# Reading a nanobody interface on a calponin-homology domain

The surface this nanobody covers is built from several helices and the loops beside them, with nonpolar and aromatic side chains lying close to charged ones. It belongs to the target, a calponin-homology (CH) domain-containing protein from Spirurina, whose sequence here may represent just one domain.

Target sequence: MKKGDFVEIQAHITVIVTLQDEIFSQAQVIKPFNPASIKEALLRWCQHKLQGYPVKVTNFSSSWADGMAFCALIHRFAPDAFDFNMLDPRNRRGNFELAFKVAEDNGVVPLLEVDDMLMMGDRPDWKCVFTYVQTFYKEFKDRP

Starting nanobody (VHH): EVQLVESGGGLVQAGGSLRLSCVASGISVRSSALAWYRQPPGNERDWVATIQLRLIYYADSVKGRFTVSRDNAKNTLYLQMNSLEPEDTATYYCWDWFDQIWGQGTLVTVSS

A model of the two together, with the target as the first chain:
Amino acid sequence: MKKGDFVEIQAHITVIVTLQDEIFSQAQVIKPFNPASIKEALLRWCQHKLQGYPVKVTNFSSSWADGMAFCALIHRFAPDAFDFNMLDPRNRRGNFELAFKVAEDNGVVPLLEVDDMLMMGDRPDWKCVFTYVQTFYKEFKDRP
Amino acid sequence: EVQLVESGGGLVQAGGSLRLSCVASGISVRSSALAWYRQPPGNERDWVATIQLRLIYYADSVKGRFTVSRDNAKNTLYLQMNSLEPEDTATYYCWDWFDQIWGQGTLVTVSS
């Protein structure tokens, strides 16, 4: 069993996205990692997976506001689902609709809705984005 | 400054109902990962329920009897407890995972 930052991050992310059992309670008995370090590690995972895409992700708020980062992230794991180069950053609704639909079709839990993102505007609540991006990590963490 | 303040605890007879409140400040209950825990006298804290965005999860021991909800306008998390049993006697806490903050707790005593 490998020990390291990614294994520990995976355990904490799984606890946060715990869906229907007492694993969340047992993770509380096990000393949890600092949320700030989990946030940073998930951000680094996103940055790594988005290498080669014309998006720059530096946070879980404004970096995601136009939907292009979500499109890039899901396209990285489903490159045949759509043509990324045809997307327009100004079409925020269309970008969110595409990304969230393709993500759900690929097994990502649909925690966040298009209207939630649009309502939050240019500085979405980072906790919402972080929580939803964790479900991408959970689904895709074992793919190259 | 993040604070969580529980209220609504008290003495209730078995089979009764009680609603607990957790008023938050410094965070939004809409987006936070919040949980209810309880600590029976002389025992460890046990997980009761979690709410995170649209996901709500319950411990098996409370499923069908307890309901978590929130009022975003009042920034308040609720725990509706129905069909209470003596083993539900505990101090009930709300907890914010993102900030690692506990409330002070509210005592629920269920008499037989």
């Amino acid at each position: 069993m490998k020990k390291g930052d990614f294994v520990e991050i995976q355990a904490h992310i799984t606890v946060i996205v715990t869906l229907q059992d007492e694993i969340f309670s047992q993770a509380q008995v096990i000393k949890p990692f600092n949320p700030a370090s989990i946030k940073e590690a998930l951000l680094r995972w996103c940055q790594h997976k988005l290498q080669g895409y014309p998006v720059k992700v530096t946070n879980f708020s404004s970096s995601w506001a136009d939907g292009m980062a979500f499109c890039a992230l899901i396209h990285r794991f489903a490159p045949d689902a759509f043509d990324f180069n045809m997307l327009d950053p100004r079409n925020r609704r269309g970008n969110f609709e595409l990304a969230f639909k393709v993500a759900e079709d690929n097994g990502v839990v649909p925690l966040l809705e298009v209207d939630d993102m649009l309502m939050m505007g240019d500085r979405p609540d980072w906790k919402c984005v972080f929580t939803y991006v964790q479900t991408f990590y959970k689904e895709f963490k074992d793919r190259p | 400054e993040v604070q969580l303040v529980e209220s609504g605890g008290g003495l209730v007879q078995a089979g009764g109902s009680l609603r607990l409140s957790c008023v938050a400040s410094g965070i939004s209950v809409r987006s936070s990962a919040l949980a209810w825990y309880r600590q029976p006298p002389g025992n460890e804290r046990d997980w009761v329920a979690t709410i995170q965005l649209r996901l709500i999860y319950y411990a098996d021991s409370v499923k069908g009897r307890f309901t978590v909800s929130r009022d975003n306008a009042k920034n308040t998390l609720y725990l509706q407890m129905n069909s209470l049993e003596p083993e539900d006697t505990a101090t009930y806490y709300c907890w914010d995972w993102f900030d690692q903050i506990w409330g002070q707790g509210t005592l629920v005593t269920v008499s037989s």

Residues are numbered sequentially along each chain, without an antibody numbering scheme. At the start, the binder's CDR1 loop meets target Asp116 and Asp125. CDR2 lies against the target stretch from Pro110 to Glu113 and reaches Ile16, Cys128 and Thr131. CDR3 covers target Ile16, Pro35, Ile38, Trp126, Lys127 and Phe130.

All structures and binding effects here are computed with a model, not measured. Each trial edits the binder and compares the result with the baseline, the best design up to that point.

## 1. T50Q

Binder Thr50, in CDR2, has no consistent contact with the target. With T50Q, predicted binding holds about steady, and the starting design remains the baseline.

Gln50 is longer but finds no lasting partner either. The binder settles differently, and its Gln52 loses contact with target Ile16, at no evident net cost.

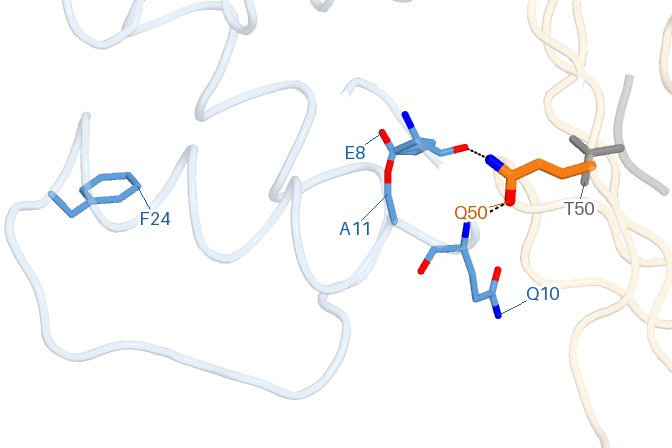
T50Q near target Glu8, Gln10, Ala11 and Phe24, with the old side chain gray, the new one orange and target residues blue. Each close-up shows one of several predicted models, with close polar atoms joined by dashes; the discussion ignores those that don't recur across predictions.

## 2. R54V

Binder Arg54, in CDR2, lies against target Glu113, forms a salt bridge with it and hydrogen-bonds to the backbone of target Pro110. R54V weakens predicted affinity for the target and is dropped.

Val54 only grazes target Leu111, and the binder repositions. A short hydrocarbon side chain offers neither charge nor hydrogen-bond donors, so losing arginine's polar links to this loop probably explains the decline.

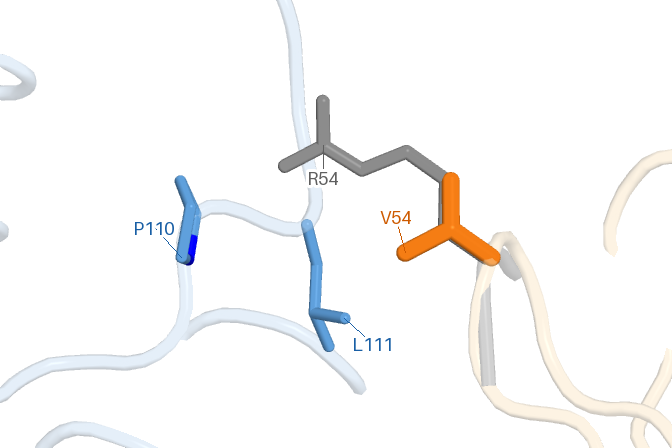
R54V with target Pro110 and Leu111, the old binder superimposed on the new pose.

## 3. L53P

Binder Leu53, also in CDR2, nestles against target Leu111, Cys128 and Thr131. The model classes L53P as strongly affinity-reducing, so leucine stays.

There is no reliable bound arrangement from which to read new contacts. Proline has less nonpolar reach than leucine, restricts the backbone and lacks an amide hydrogen. Lost packing, a distorted loop or both could be responsible.

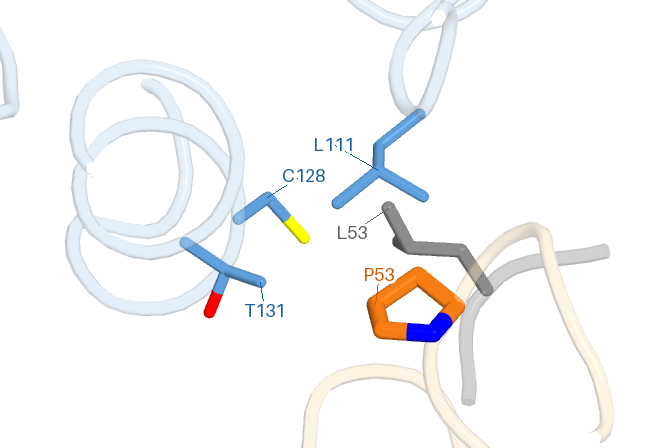
L53P with target Leu111, Cys128 and Thr131.

## 4. I27L

Binder Ile27, in CDR1, makes only glancing contact with target Lys127. The I27L variant's predicted affinity increases, and it becomes the baseline.

Leu27 touches Lys127 just as lightly, while binder Gln52 loses its contact with target Ile16. These contacts do not explain the gain. Moving the side-chain branch farther from the backbone may suit the loop's shape, but that is conjecture.

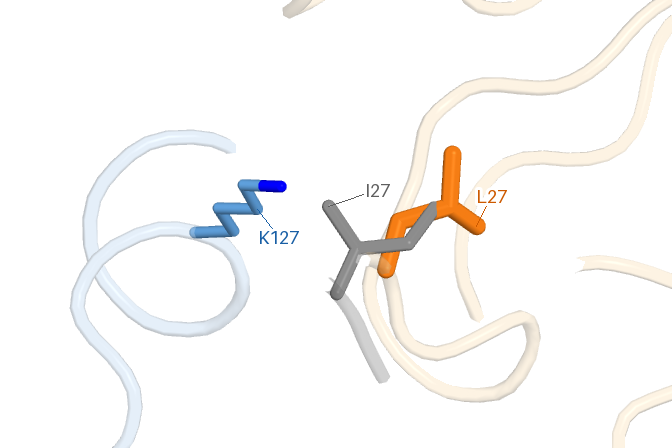
I27L beside target Lys127.

## 5. Y57I

Binder Tyr57, in CDR2, has no stable partner on the target. With Y57I, predicted binding improves, so the baseline now carries I27L+Y57I.

Ile57 has no stable partner either, and a contact between binder Trp47 and target His12 disappears. Removing the bulky ring might let neighboring residues settle more comfortably, though the contacts themselves offer no explanation.

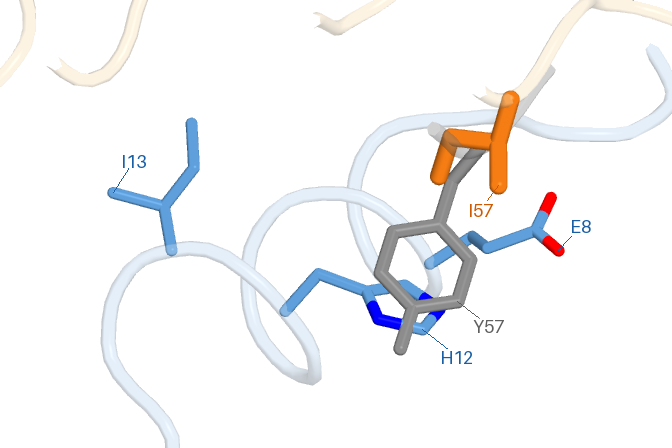
Y57I near target Glu8, His12 and Ile13.

## 6. F98L

Binder Phe98, in CDR3, rests against target Trp126, Lys127 and Phe130. F98L sharply weakens predicted affinity and is discarded.

The model cannot place this variant on the target with confidence. Leucine preserves nonpolar character but gives up the broad, flat ring. That shape likely matters beside the target's aromatic side chains and the hydrocarbon stem of its lysine.

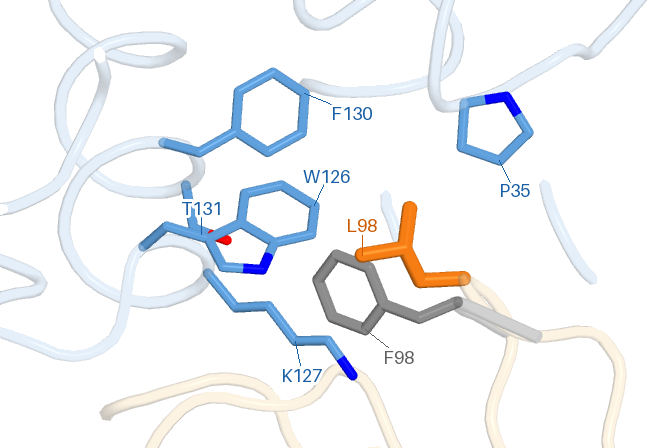
F98L with target Pro35, Trp126, Lys127, Phe130 and Thr131.

## 7. A33W

Binder Ala33, in CDR1, makes no sustained contact with the target. A33W is predicted to be roughly affinity-neutral and is not carried forward.

Trp33 reaches target Ile16, Phe130, Thr131 and Gln134, and hydrogen-bonds to Thr131. The binder moves, and its Ser32 gains a hydrogen bond to target Lys127. The cost of accommodating so large a ring may offset these additions: a busier interface need not be a better one.

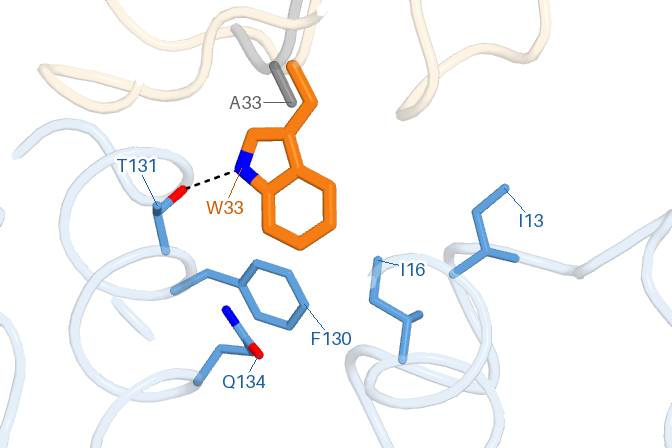
A33W with target Ile13, Ile16, Phe130, Thr131 and Gln134.

## 8. L55M

In the current baseline, binder Leu55 of CDR2 just brushes target His12 and Leu111. The L55M variant's predicted affinity is essentially maintained, and the baseline keeps leucine.

Met55 sits more fully against target Leu111. Methionine is nonpolar, flexible and close to leucine in size, so it probably fits the same space without adding much.

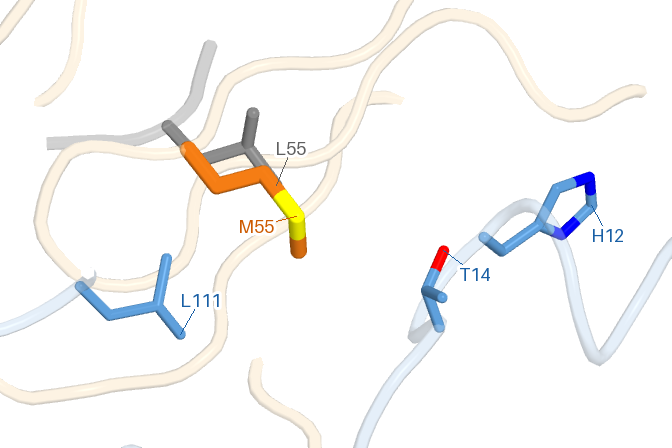
L55M with target His12, Thr14 and Leu111.

## 9. F98S

This edit returns to binder Phe98, whose ring meets target Trp126, Lys127 and Phe130. With F98S, predicted binding weakens greatly, and phenylalanine is retained.

As with leucine, no trustworthy complex emerges. Serine is small and polar, and would probably leave this largely nonpolar patch uncovered. Both results point toward a need for the ring.

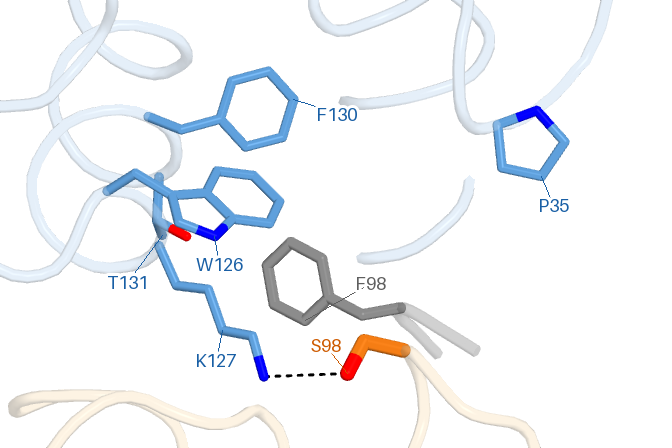
F98S with target Pro35, Trp126, Lys127, Phe130 and Thr131.

## 10. F98Y

Here a hydroxyl is added to binder Phe98, on the ring that contacts target Trp126, Lys127 and Phe130. F98Y weakens predicted affinity, though less than leucine or serine does, and is set aside.

Tyr98 keeps those contacts and adds a hydrogen bond to target Thr131. The binder adjusts its position: its Gln52 regains target Ile16, while its Gln100 loses target Pro35. The ring appears to preserve the basic fit, but making room for the hydroxyl may cost more than the new bond returns.

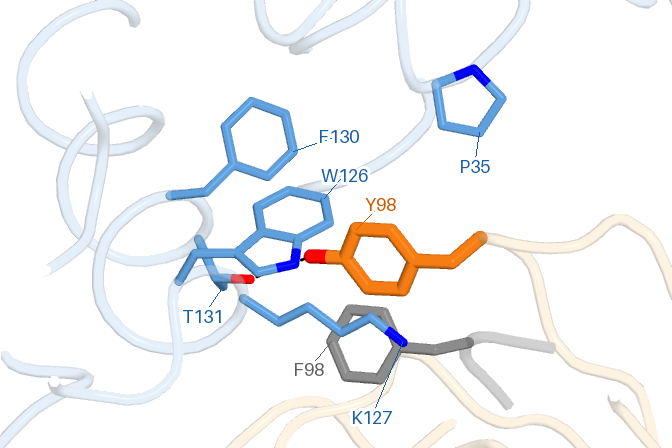
F98Y with target Pro35, Trp126, Lys127, Phe130 and Thr131.

## 11. R30K

Binder Arg30, in CDR1, forms a salt bridge with target Asp116. The prediction puts R30K in the affinity-neutral class, and the baseline is unchanged.

Although still positive, Lys30 holds no regular contact with the target, and the binder sits somewhat differently. The bridge apparently contributes little, as is common where water competes for charged groups.

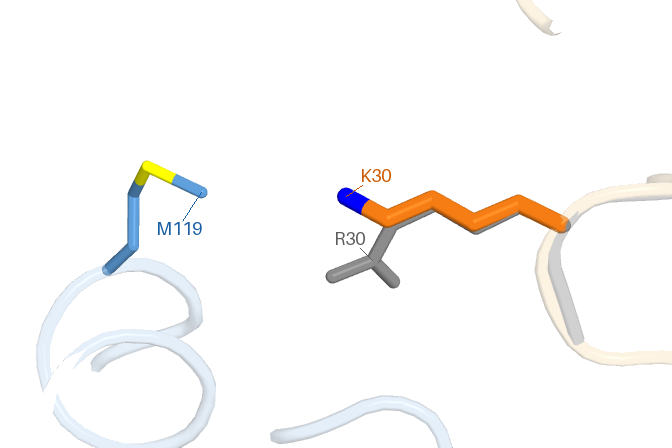
R30K near target Met119, with the old binder overlaid on the new pose.

## 12. S31N

Binder Ser31, in CDR1, hydrogen-bonds to target Asp125. The S31N variant's predicted affinity decreases, so serine stays.

Asn31 keeps a hydrogen bond to Asp125 and also presses against that residue and target Cys128, while the binder is displaced. Since the bond survives, the extra bulk is the likelier problem.

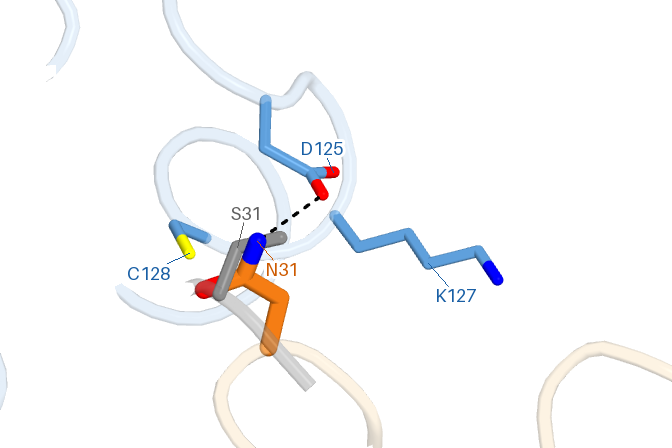
S31N with target Asp125, Lys127 and Cys128.

## 13. R30I

This edit puts a branched, nonpolar side chain in place of binder Arg30, the salt-bridge partner of target Asp116. With R30I, predicted binding stays about level, and the edit is not adopted.

Ile30 makes no persistent target contact, while binder Trp95 picks one up with target Ile13. That could compensate a little, but together with the lysine result, the simpler inference is that the bridge is dispensable.

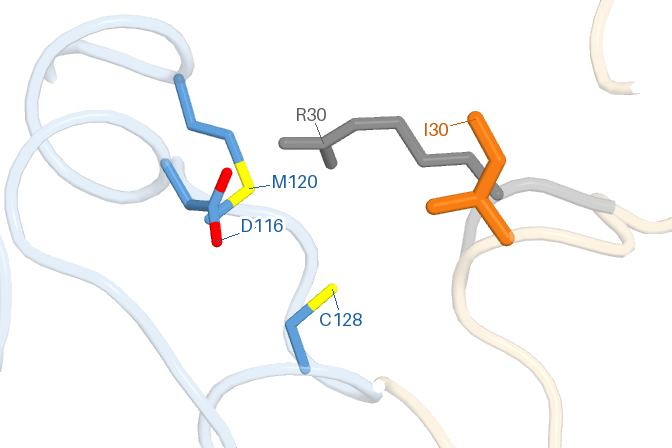
R30I near target Asp116, Met120 and Cys128.

## 14. L55F

An aromatic ring replaces binder Leu55, which lightly touches target His12 and Leu111. L55F greatly weakens predicted affinity and is left behind.

Phe55 leans on target Leu111, as methionine does, but here the binder's placement changes. The site seems to accept a pliable aliphatic chain yet lack room for a wide, rigid ring.

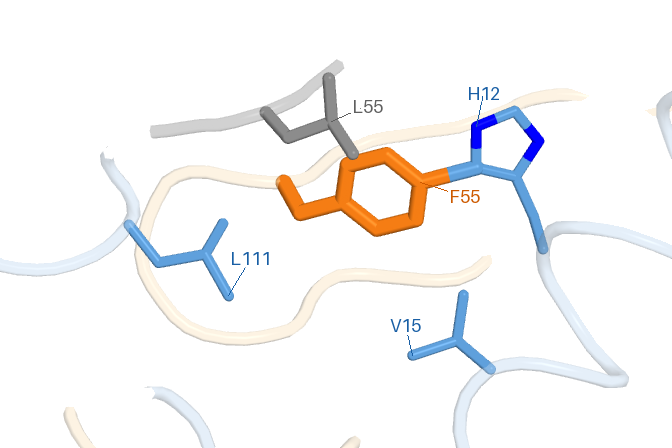
L55F with target His12, Val15 and Leu111.

## 15. S31W

Tryptophan takes the place of binder Ser31, the hydrogen-bond partner of target Asp125. The model classes S31W as strongly affinity-reducing, and the baseline stands.

Trp31 spreads across target Asp116, Met120, Asp125 and Cys128, but the hydrogen bond is gone and the binder is reoriented. The penalty grows from asparagine to tryptophan, suggesting a tight space. Covering acidic groups with a mostly nonpolar ring may add to it.

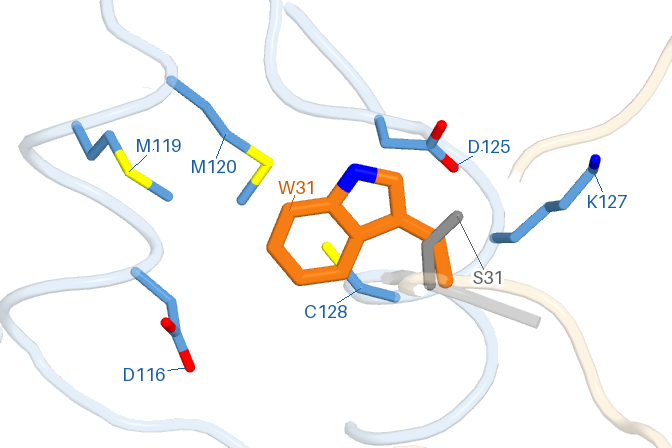
S31W with target Asp116, Met119, Met120, Asp125, Lys127 and Cys128.

## The resulting design and the target's preferences

The best design overall is I27L+Y57I, which is predicted to bind better than the start, with moderate confidence in the modelled interface. Neither edit creates a firm contact of its own, so the source of the gain remains uncertain.

Final sequence: EVQLVESGGGLVQAGGSLRLSCVASGLSVRSSALAWYRQPPGNERDWVATIQLRLIIYADSVKGRFTVSRDNAKNTLYLQMNSLEPEDTATYYCWDWFDQIWGQGTLVTVSS

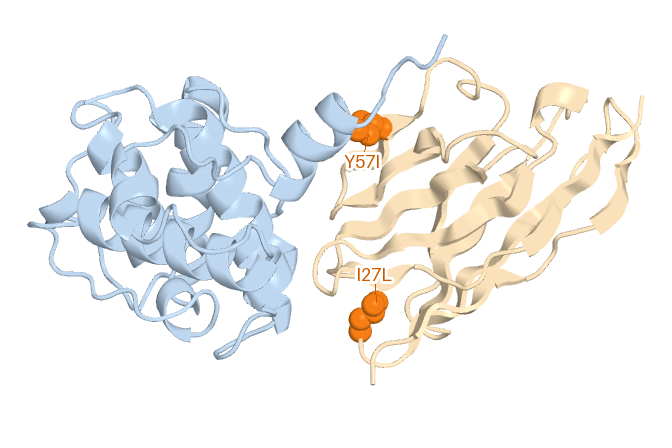
The whole final complex, with the target pale blue, the binder pale orange and the side chains that differ from the start as orange spheres.

In this model, binder Trp97 lies against target Pro35, Ile38 and Phe130, and binder Gln100 also meets Pro35. Binder Thr50 and Gln52 contact target Ile13, with Gln52 reaching Thr131 too. From the framework, Trp47 touches target Ile9 and Asp46 forms a salt bridge with target Lys2. Of these binder positions, only 50 is edited in any trial, so the needs of the others are unknown.

The predictions favor a binder that keeps a plain aromatic ring, Phe98, against target Trp126, Lys127 and Phe130, and a nonpolar Leu53 against target Leu111, Cys128 and Thr131. They also favor the long, positive Arg54 for target Glu113 and the Pro110 backbone, and the small, hydrogen-bonding Ser31 for target Asp125. At the margins, they prefer binder Leu27 and Ile57, and accept leucine or methionine at 55. Binder position 30 tolerates losing its salt bridge, while glutamine at 50 and tryptophan at 33 bring no clear benefit.

The changes they disfavor in the binder are removing or hydroxylating the ring at 98, proline at 53, a short nonpolar residue at 54, added bulk at 31 and an aromatic ring at 55. On this surface, the predictions favor side chains that fit the available space over larger ones that simply touch more of the target.